Client: The target is the HTH domain-containing protein from Alloalcanivorax xenomutans: MSWQTSDFYRILGLLRSARQPVPMRRLIEELGVTRNTITRDFEYLRDFFGAPIVYDRDRNGHYYDPEAFAAA

The starting antibody Fv, numbered sequentially along its heavy (HC) and light (LC) chains, is: VH: QVQLVETGGGLVQPGGSLRLSCEASEIPLSKQVMTWVRQAPGKGLEWVSLISVNDEPLLSDSLKGRFTVSRDNSKNTMNLEMNSLRAGDTAVYYCARIDIELFLALDVWGQGTTVTVSS VL: AIQLTQSPSSLSASVGDRVTITCQATHDDHGGANWYQQKPGKAPKLLIYDTSKLHTGVPSRFSGSGFGTTFTFTISSLQPEDIATYFCHQFYGPELIFGPGTKVEIK

Modelled complex:
């Protein structure tokens, strides 16, 4: 299984600094990687590391919600 | 204040086995990413293993097959099972928390437990 | 795999001096660097995360910066309690990669 540390750091940075949910297109453009790579990194960040990355269906984008992280 | 305490270190012969435990206070270890990091005498820090929020273990490649890591929620501990020990495994073993909010930095460390492998 | 180097391996400075430690990665994976202080006989202590952010309770004389493969850790005015070994660290995939450390002593 292949890992890319740079995607994790940059994904976290983008989501935590954004005022609105970040669409996949912007993530692809900013990170310079494929949709499949970003999707895999979201799965690892959420399922392995417990990152509170949430999808907003109305805005078709992802955001970081620290309140969801504290639900445990 | 969150504290981690390692136990289980000691003197062991080559080929032997040892079980280390990391007990947390003030927080449940469940849903935490925890890691083992070791330091040989006079040397730097070396990653050993980690366990995910969902209890999925990962070991460094050189230690696969000899070490395993697990979590015991009833005792609030993370455990490191070490088998087929070698002289090169002599080190202080630390447990630590990987904090996603601090960009995967290790924000809480135990004080370490010493493992000595000698013939 | 990524390796980290640190320079210098050791240094000796006077109280009040500015101290700078450099961490160099062999590959640019676009990650940040974390910095830890380890005093003799003690566990490491997090000082700086994500290249330049001070961990809670860390004095402002400590700072970090960096871009690409080169990261710098600075003590603006060395104090006697800063005698320690300082390690840089990157998270590369599931692996935690540490620099070899820089030992800081007082003249």
């Amino acid at each position: 299984m292949s890992w890319q540390t740079s995607d994790f750091y940059r994904i976290l940075g983008l989501l935590r600094s954004a005022r609105q949910p970040v669409p996949m297109r912007r993530l692809i453009e900013e990170l310079g990687v494929t949709r499949n790579t970003i999707t895999r990194d979201f799965e690892y960040l959420r399922d392995f590391f417990g990152a509170p990355i949430v999808y907003d269906r109305d805005r078709n984008g992802h955001y970081y919600d620290p309140e969801a992280f504290a639900a445990a | 204040q969150v504290q981690l305490v390692e136990t289980g270190g000691g003197l062991v012969q080559p080929g032997g086995s040892l079980r280390l435990s990391c007990e947390a206070s003030e927080i449940p270890l469940s849903k935490q990413v925890m890691t083992w990091v070791r330091q040989a005498p006079g040397k730097g820090l070396e990653w050993v293993s980690l366990i995910s929020v969902n209890d999925e273990p990962l070991l460094s490649d050189s230690l696969k097959g000899r070490f395993t890591v697990s979590r015991d929620n009833s005792k609030n501990t993370m455990n490191l099972e070490m088998n087929s020990l070698r002289a090169g495994d002599t080190a202080v073993y630390y447990c630590a928390r990987i904090d996603i909010e601090l960009f995967l930095a290790l924000d809480v460390w135990g004080q370490g437990t010493t493992v000595t492998v000698s013939s | 795999a990524i390796q980290l180097t640190q320079s210098p391996s050791s240094l000796s400075a006077s109280v009040g001096d500015r101290v700078t430690i450099t961490c160099q990665a062999t590959h640019d994976d676009h990650g940040g660097a974390n910095w830890y202080q380890q005093k003799p006989g003690k566990a490491p202590k997090l000082l700086i995360y994500d290249t330049s952010k001070l961990h809670t309770g860390v004095p402002s004389r400590f700072s970090g910066s960096g871009f690409g493969t080169t990261f710098t850790f600075t003590i603006s005015s060395l104090q006697p309690e800063d005698i320690a070994t300082y390690f840089c660290h990157q998270f590369y995939g599931p692996e935690l990669i540490f620099g070899p450390g820089t030992k800081v002593e007082i003249k």

Consultant: All structures and binding outcomes here are computed predictions, not measurements.

Client: The first trial puts histidine in place of HC Gln32, which has no steady target contact. What happens?

Consultant: Predicted affinity is about unchanged, so the start remains the reference, the best design so far. Histidine finds no partner either, though HC Ile100 picks up target Phe49.

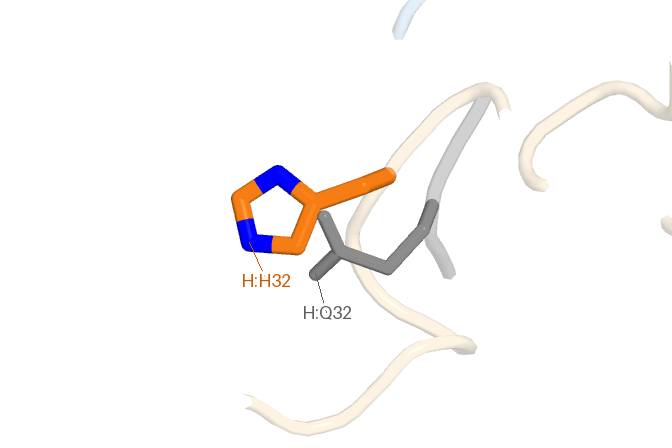
Histidine (orange) in place of HC Gln32 (gray), with no target residue (blue in other close-ups) near enough to draw. Dashes in these pictures mark polar contacts in a single prediction; only those that persist from model to model count as bonds in the text.

Client: What about valine in place of HC Ile100, asparagine in place of LC Gly93 and threonine in place of LC Pro94?

Consultant: The isoleucine touches target Leu12, Ala51 and Phe69, the glycine backbone hydrogen-bonds to target Thr5, and the proline lacks steady contact. The trial scores level with the reference. Threonine reaches target Tyr44, perhaps offsetting the loss of the Phe69 contact and Thr5 bond.

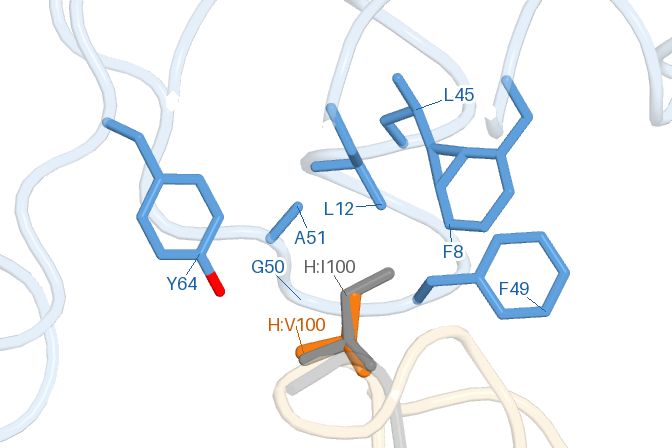
Valine in place of HC Ile100, near target Leu12, Phe49 and Ala51.

Client: And phenylalanine in place of HC Leu104, which lies against target Phe8 and Phe49?

Consultant: Predicted affinity rises, making this the reference. The ring keeps both contacts and adds target Leu12, although LC Phe91 loses its hold on target Tyr9. The larger side chain probably fills this hydrophobic patch more completely.

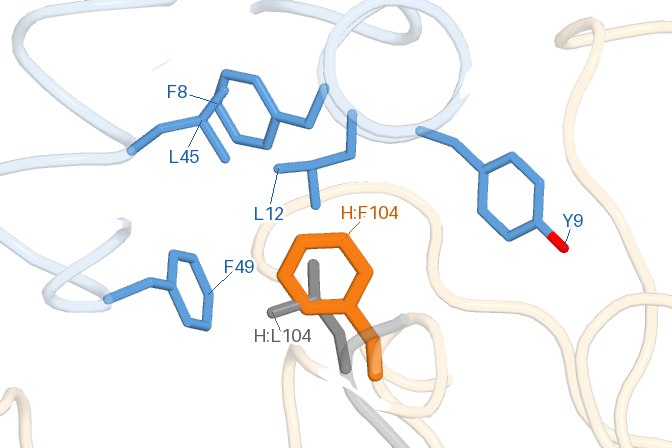
Phenylalanine in place of HC Leu104, among target Phe8, Leu12 and Phe49.

Client: Next come phenylalanine in place of HC Leu50, glutamate in place of HC Ser52 and alanine in place of LC Gly93.

Consultant: Both HC residues touch target Phe48, while the glycine now skims target Trp3, Thr5 and Phe8. The modelled interface is no better or worse. Alanine bonds backbone to backbone with target Trp3 and contacts Trp3, Phe8 and Tyr44, but HC position 50 loses Phe48. Gains and losses may cancel.

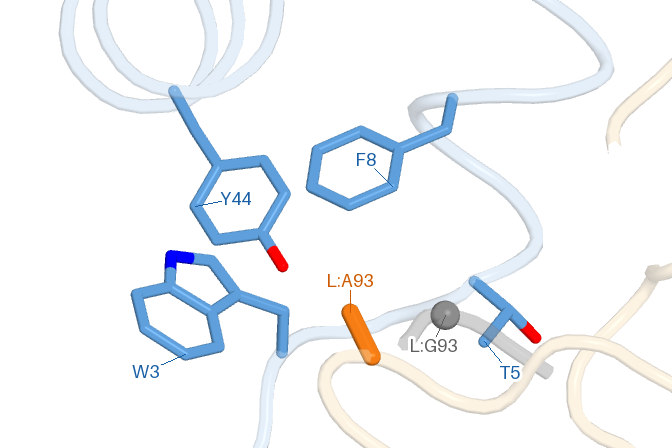
Alanine in place of LC Gly93, beside target Trp3, Phe8 and Tyr44.

Client: How about valine in place of HC Phe104, with aspartate in place of LC Gly93?

Consultant: The ring contacts target Phe8, Leu12 and Phe49; the glycine only grazes the target. Predicted affinity falls. Valine retains just Phe8, and that lost packing probably outweighs aspartate's new hydrogen bonds to target Thr5 and Tyr44.

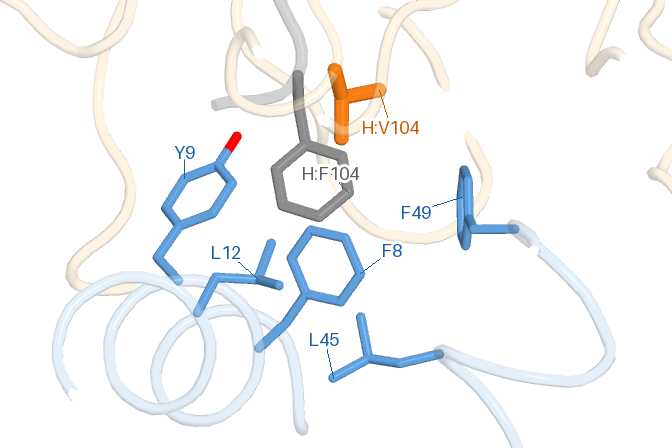
Valine in place of HC Phe104, with target Phe8, Leu12 and Phe49.

Client: Suppose we have proline in place of HC Val53, glycine in place of HC Asn54 and leucine in place of HC Phe104?

Consultant: The valine and asparagine hydrogen-bond to the backbones of target Phe48 and Asp47, respectively, and the ring occupies its hydrophobic patch. This scores far below the reference. Both bonds vanish, and leucine misses target Leu12. Proline has no backbone NH to donate, which may contribute, but the mutations cannot be separated.

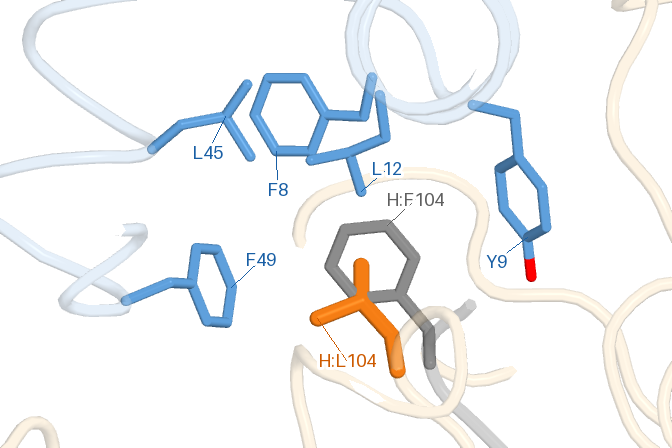
Leucine in place of HC Phe104, with target Phe8, Leu12 and Phe49.

Client: What of isoleucine in place of HC Leu58, arginine in place of LC Tyr92 and threonine in place of LC Pro94?

Consultant: The leucine rests on target Phe48, the tyrosine brushes target Ser6, and the proline brushes target Trp3 and Tyr44. Predicted affinity holds steady. Isoleucine keeps Phe48 and threonine settles against Tyr44, while LC Phe91 loses target Phe8, apparently an even trade.

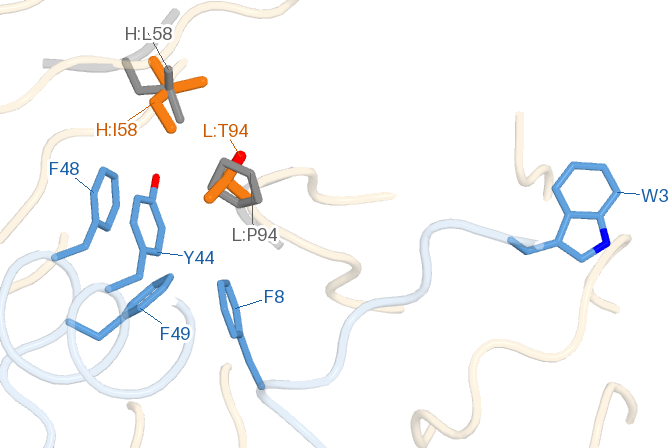
Threonine in place of LC Pro94 and isoleucine in place of HC Leu58, near target Tyr44 and Phe48.

Client: And valine in place of HC Ile100, plus aspartate in place of HC Glu101?

Consultant: The isoleucine now touches target Phe49 and Ala51. The glutamate makes a salt bridge and backbone hydrogen bond with target Arg16, and hydrogen-bonds to target Tyr64. The modelled interface improves, and both mutations carry forward. Those interactions all survive, though packing against Tyr64 goes. Shorter side chains may hold the same partners with less strain; the contacts alone do not explain the gain.

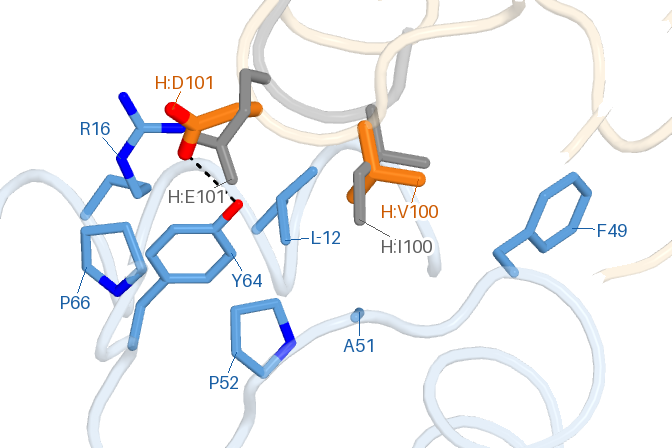
Valine in place of HC Ile100 and aspartate in place of HC Glu101, near target Arg16, Phe49 and Tyr64.

Client: What does valine do in place of LC Pro94, currently against target Trp3?

Consultant: It scores alongside the reference. Valine contacts target Tyr44 and Phe49 instead, seemingly exchanging one aromatic surface for another.

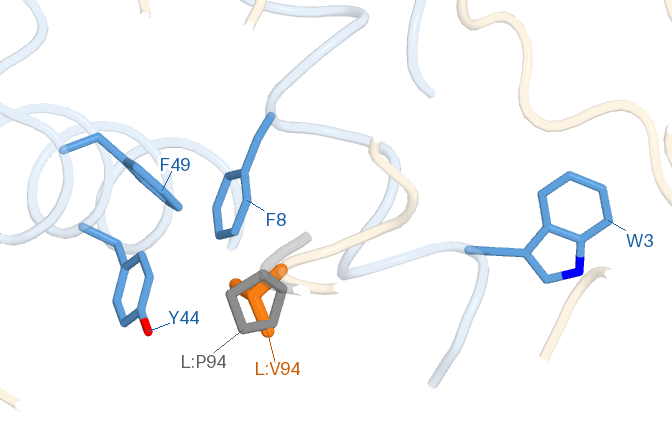
Valine in place of LC Pro94, with target Trp3, Tyr44 and Phe49.

Client: Now take histidine in place of HC Gln32, alanine in place of HC Ser52 and valine in place of LC Gly31.

Consultant: The glutamine has no steady partner, the serine touches target Phe48, and the glycine hardly reaches target Tyr9. By the model, this design is more likely to bind, and it becomes the reference. Valine covers target Thr5 and Tyr9, alanine keeps Phe48, and HC Asn54 now bonds to target Asp47 through its own backbone. Added nonpolar packing plausibly helps, since histidine still lacks contact and is neutral alone.

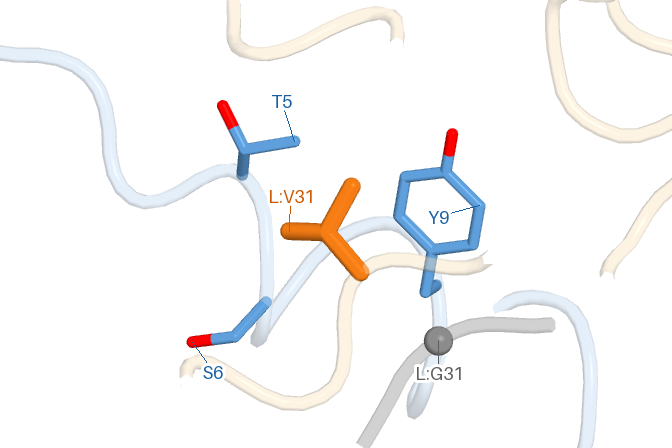
Valine in place of LC Gly31, beside target Thr5, Ser6 and Tyr9.

Client: How do aspartate in place of LC Tyr92, arginine in place of LC Gly93 and glycine in place of LC Pro94 fare?

Consultant: Beforehand, the tyrosine grazes target Thr5, the glycine backbone bonds to it, and the proline touches target Trp3. Predicted affinity hardly moves. Arginine preserves the backbone bond and aspartate adds a hydrogen bond to Thr5, perhaps balancing the looser Trp3 contact.

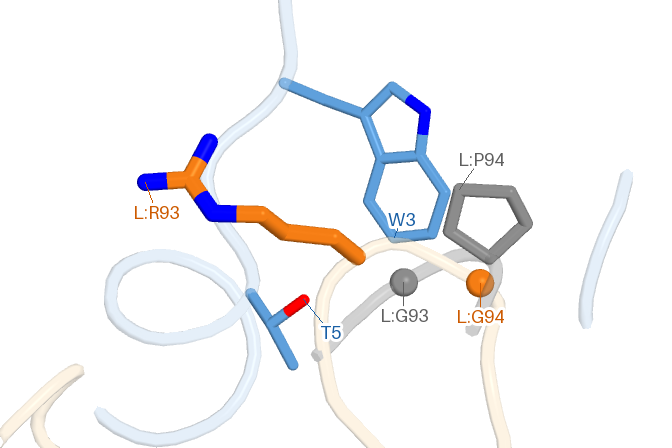
Arginine in place of LC Gly93 and glycine in place of LC Pro94, near target Trp3 and Thr5.

Client: What about arginine in place of HC Val100, valine in place of HC Leu102 and tryptophan in place of LC Tyr92?

Consultant: HC Val100 sits against target Phe49 and Ala51; the other two just brush target Arg16 and Thr5. The modelled interface deteriorates sharply. Arginine actually adds contacts, including hydrogen bonds to target Tyr64 and the Gly50 backbone, while the other mutations gain none. A bulky positive group in a largely nonpolar site near target Arg16 may cost more than those bonds return.

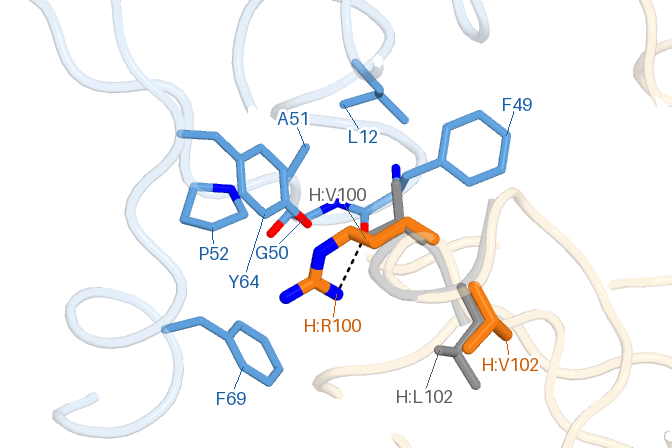
Arginine in place of HC Val100 and valine in place of HC Leu102, with target Phe49, Gly50 and Tyr64.

Client: And glutamate in place of LC Asp29, with alanine in place of LC Pro94?

Consultant: The aspartate skims target Ser6 and the proline meets target Trp3. The design is about as likely to bind, by the model. Glutamate reaches Ser6 more fully and alanine keeps Trp3, suggesting that both positions are tolerant.

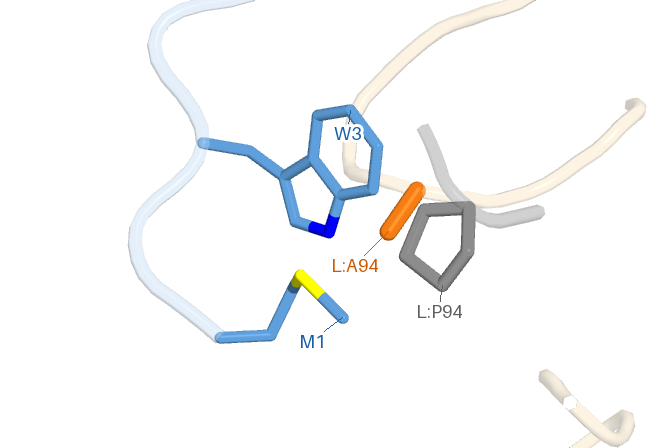
Alanine in place of LC Pro94, beside target Met1 and Trp3.

Client: Consider isoleucine in place of HC Leu58, tyrosine in place of HC Phe104 and leucine in place of LC Phe91.

Consultant: HC Leu58 touches target Phe48. Both rings touch target Phe49, with HC Phe104 also against target Phe8, Tyr9 and Leu12. Predicted affinity falls steeply. Isoleucine keeps its contact, but tyrosine loses Phe8, and the new leucine leaves Phe49 for target Thr5. A poorly accommodated hydroxyl, the missing LC ring or both could be responsible.

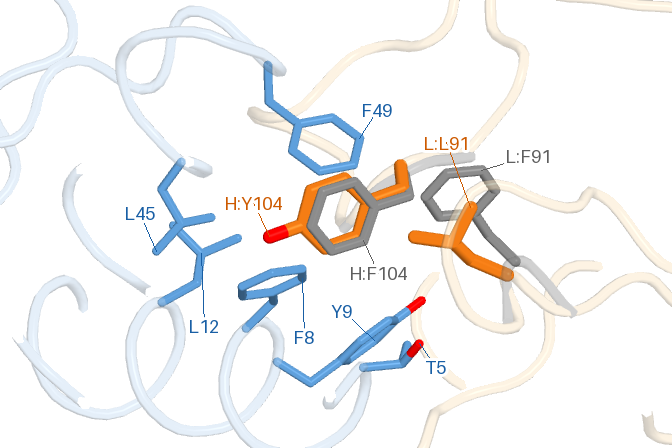
Tyrosine in place of HC Phe104 and leucine in place of LC Phe91, near target Thr5, Phe8 and Phe49.

Client: What follows from alanine in place of HC Val100, alanine in place of LC Val31 and isoleucine in place of LC Tyr92?

Consultant: The HC valine contacts target Phe49 and Ala51, the LC valine contacts target Thr5 and Tyr9, and the tyrosine grazes Thr5. This trial scores below the reference. The HC alanine scarcely reaches its neighbors, the LC alanine keeps only Tyr9, and isoleucine adds nothing. Trimming the valines probably sacrifices useful packing.

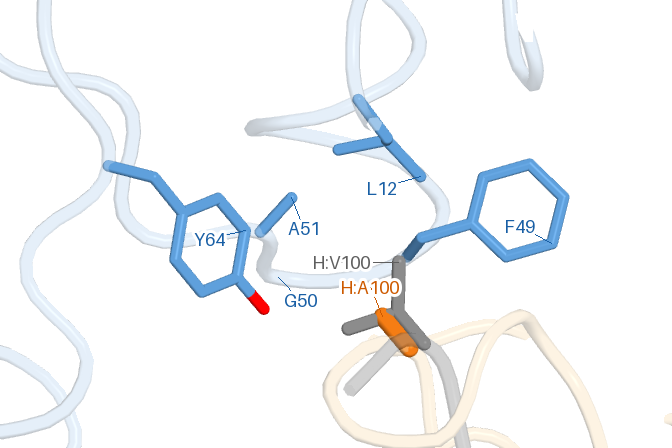
Alanine in place of HC Val100, with target Leu12, Phe49 and Ala51.

Client: Then leucine in place of HC Ile98, serine in place of HC Asp99 and aspartate in place of LC Tyr92?

Consultant: Neither HC residue has steady target contact, and the tyrosine only skims target Thr5. Predicted affinity rises, and all three join the reference. Leucine reaches target Phe49, while the other two gain no contacts. Elsewhere, HC Val100 gains target Phe69, LC Phe91 gains Thr5, and the salt bridge from HC Asp101 to target Arg16 shows up afresh. The HC loop may sit better, though no single mutation can take the credit.

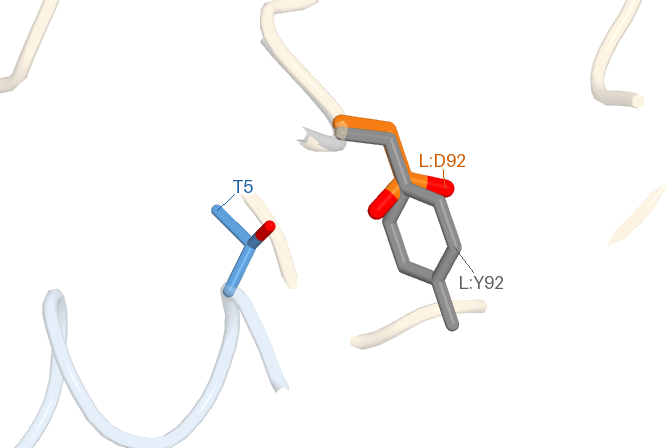
Aspartate in place of LC Tyr92, beside target Thr5.

Client: How about isoleucine in place of HC His32, arginine in place of HC Leu98 and alanine in place of LC Gly32?

Consultant: The histidine now rests on target Phe69 and the leucine on target Phe49, while the glycine brushes target Tyr9. The model makes this design much less likely to bind. Isoleucine loses Phe69, although alanine closes on Tyr9. Arginine still touches Phe49, but HC Val53 and LC Phe91 no longer do, suggesting that its charge disturbs this hydrophobic cluster.

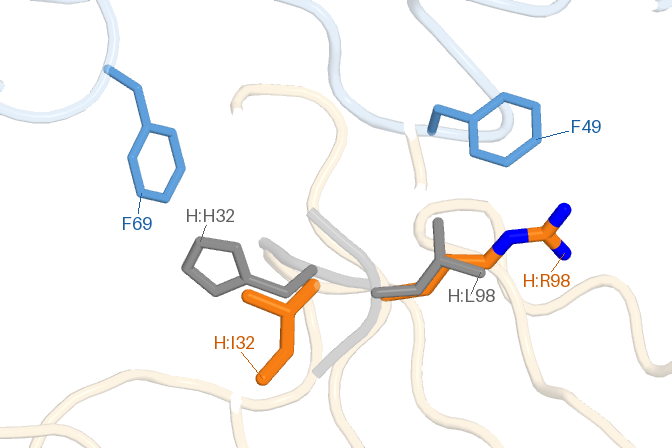
Arginine in place of HC Leu98 and isoleucine in place of HC His32, with target Phe49 and Phe69.

Client: And threonine in place of HC Leu58, lysine in place of HC Asp101 and histidine in place of LC Asp92?

Consultant: The leucine touches target Phe48, the HC aspartate pairs with target Arg16 and Tyr64, and the LC aspartate grazes target Thr5. The modelled interface deteriorates greatly. Lysine reaches target Phe69 and Ala72 but forfeits the salt bridge and the Tyr64 bond. Threonine loses Phe48, and histidine changes little. Reversing the charge beside Arg16 is a likely cause, possibly compounded by lost packing.

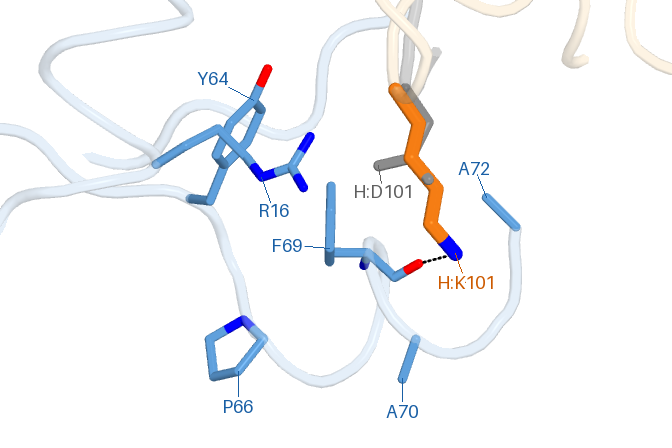
Lysine in place of HC Asp101, near target Arg16, Tyr64, Phe69 and Ala72.

Client: Which design comes out best overall?

Consultant: The reference from the sixteenth trial scores far above the start, with a confidently predicted interface. It carries HC His32, Ala52, Leu98, Ser99, Val100, Asp101 and Phe104, plus LC Val31 and Asp92: VH: QVQLVETGGGLVQPGGSLRLSCEASEIPLSKHVMTWVRQAPGKGLEWVSLIAVNDEPLLSDSLKGRFTVSRDNSKNTMNLEMNSLRAGDTAVYYCARLSVDLFFALDVWGQGTTVTVSS VL: AIQLTQSPSSLSASVGDRVTITCQATHDDHVGANWYQQKPGKAPKLLIYDTSKLHTGVPSRFSGSGFGTTFTFTISSLQPEDIATYFCHQFDGPELIFGPGTKVEIK

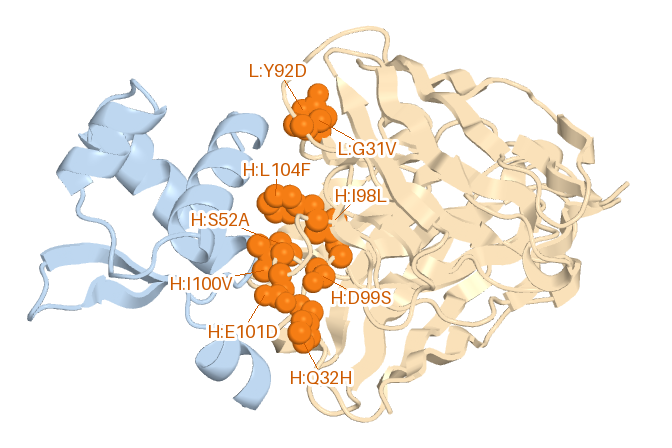
The final complex, with the target pale blue, the binder pale orange and side chains that differ from the start as orange spheres.

Client: So what does this target want from a binder?

Consultant: The predictions favor close nonpolar packing over target Phe8, Tyr9, Leu12 and Phe49. Phenylalanine at HC 104 has the clearest support, because it helps on its own. Combined mutations point to medium aliphatic side chains at HC 98, HC 100 and LC 31, and to keeping LC Phe91. HC Phe103 also covers this surface but is never varied.

They also favor an acid at HC 101 for target Arg16 and Tyr64, backbone hydrogen bonds from HC Val53 and Asn54 to target Phe48 and Asp47, and an aliphatic residue at HC 58 against Phe48. LC positions 92 to 94 appear permissive.

The changes to avoid, each inferred from trials with several mutations, are positive charge at HC 98, 100 or 101, a smaller or hydroxyl-bearing side chain at HC 104, alanine at HC 100 and LC 31, and proline and glycine at HC 53 and 54.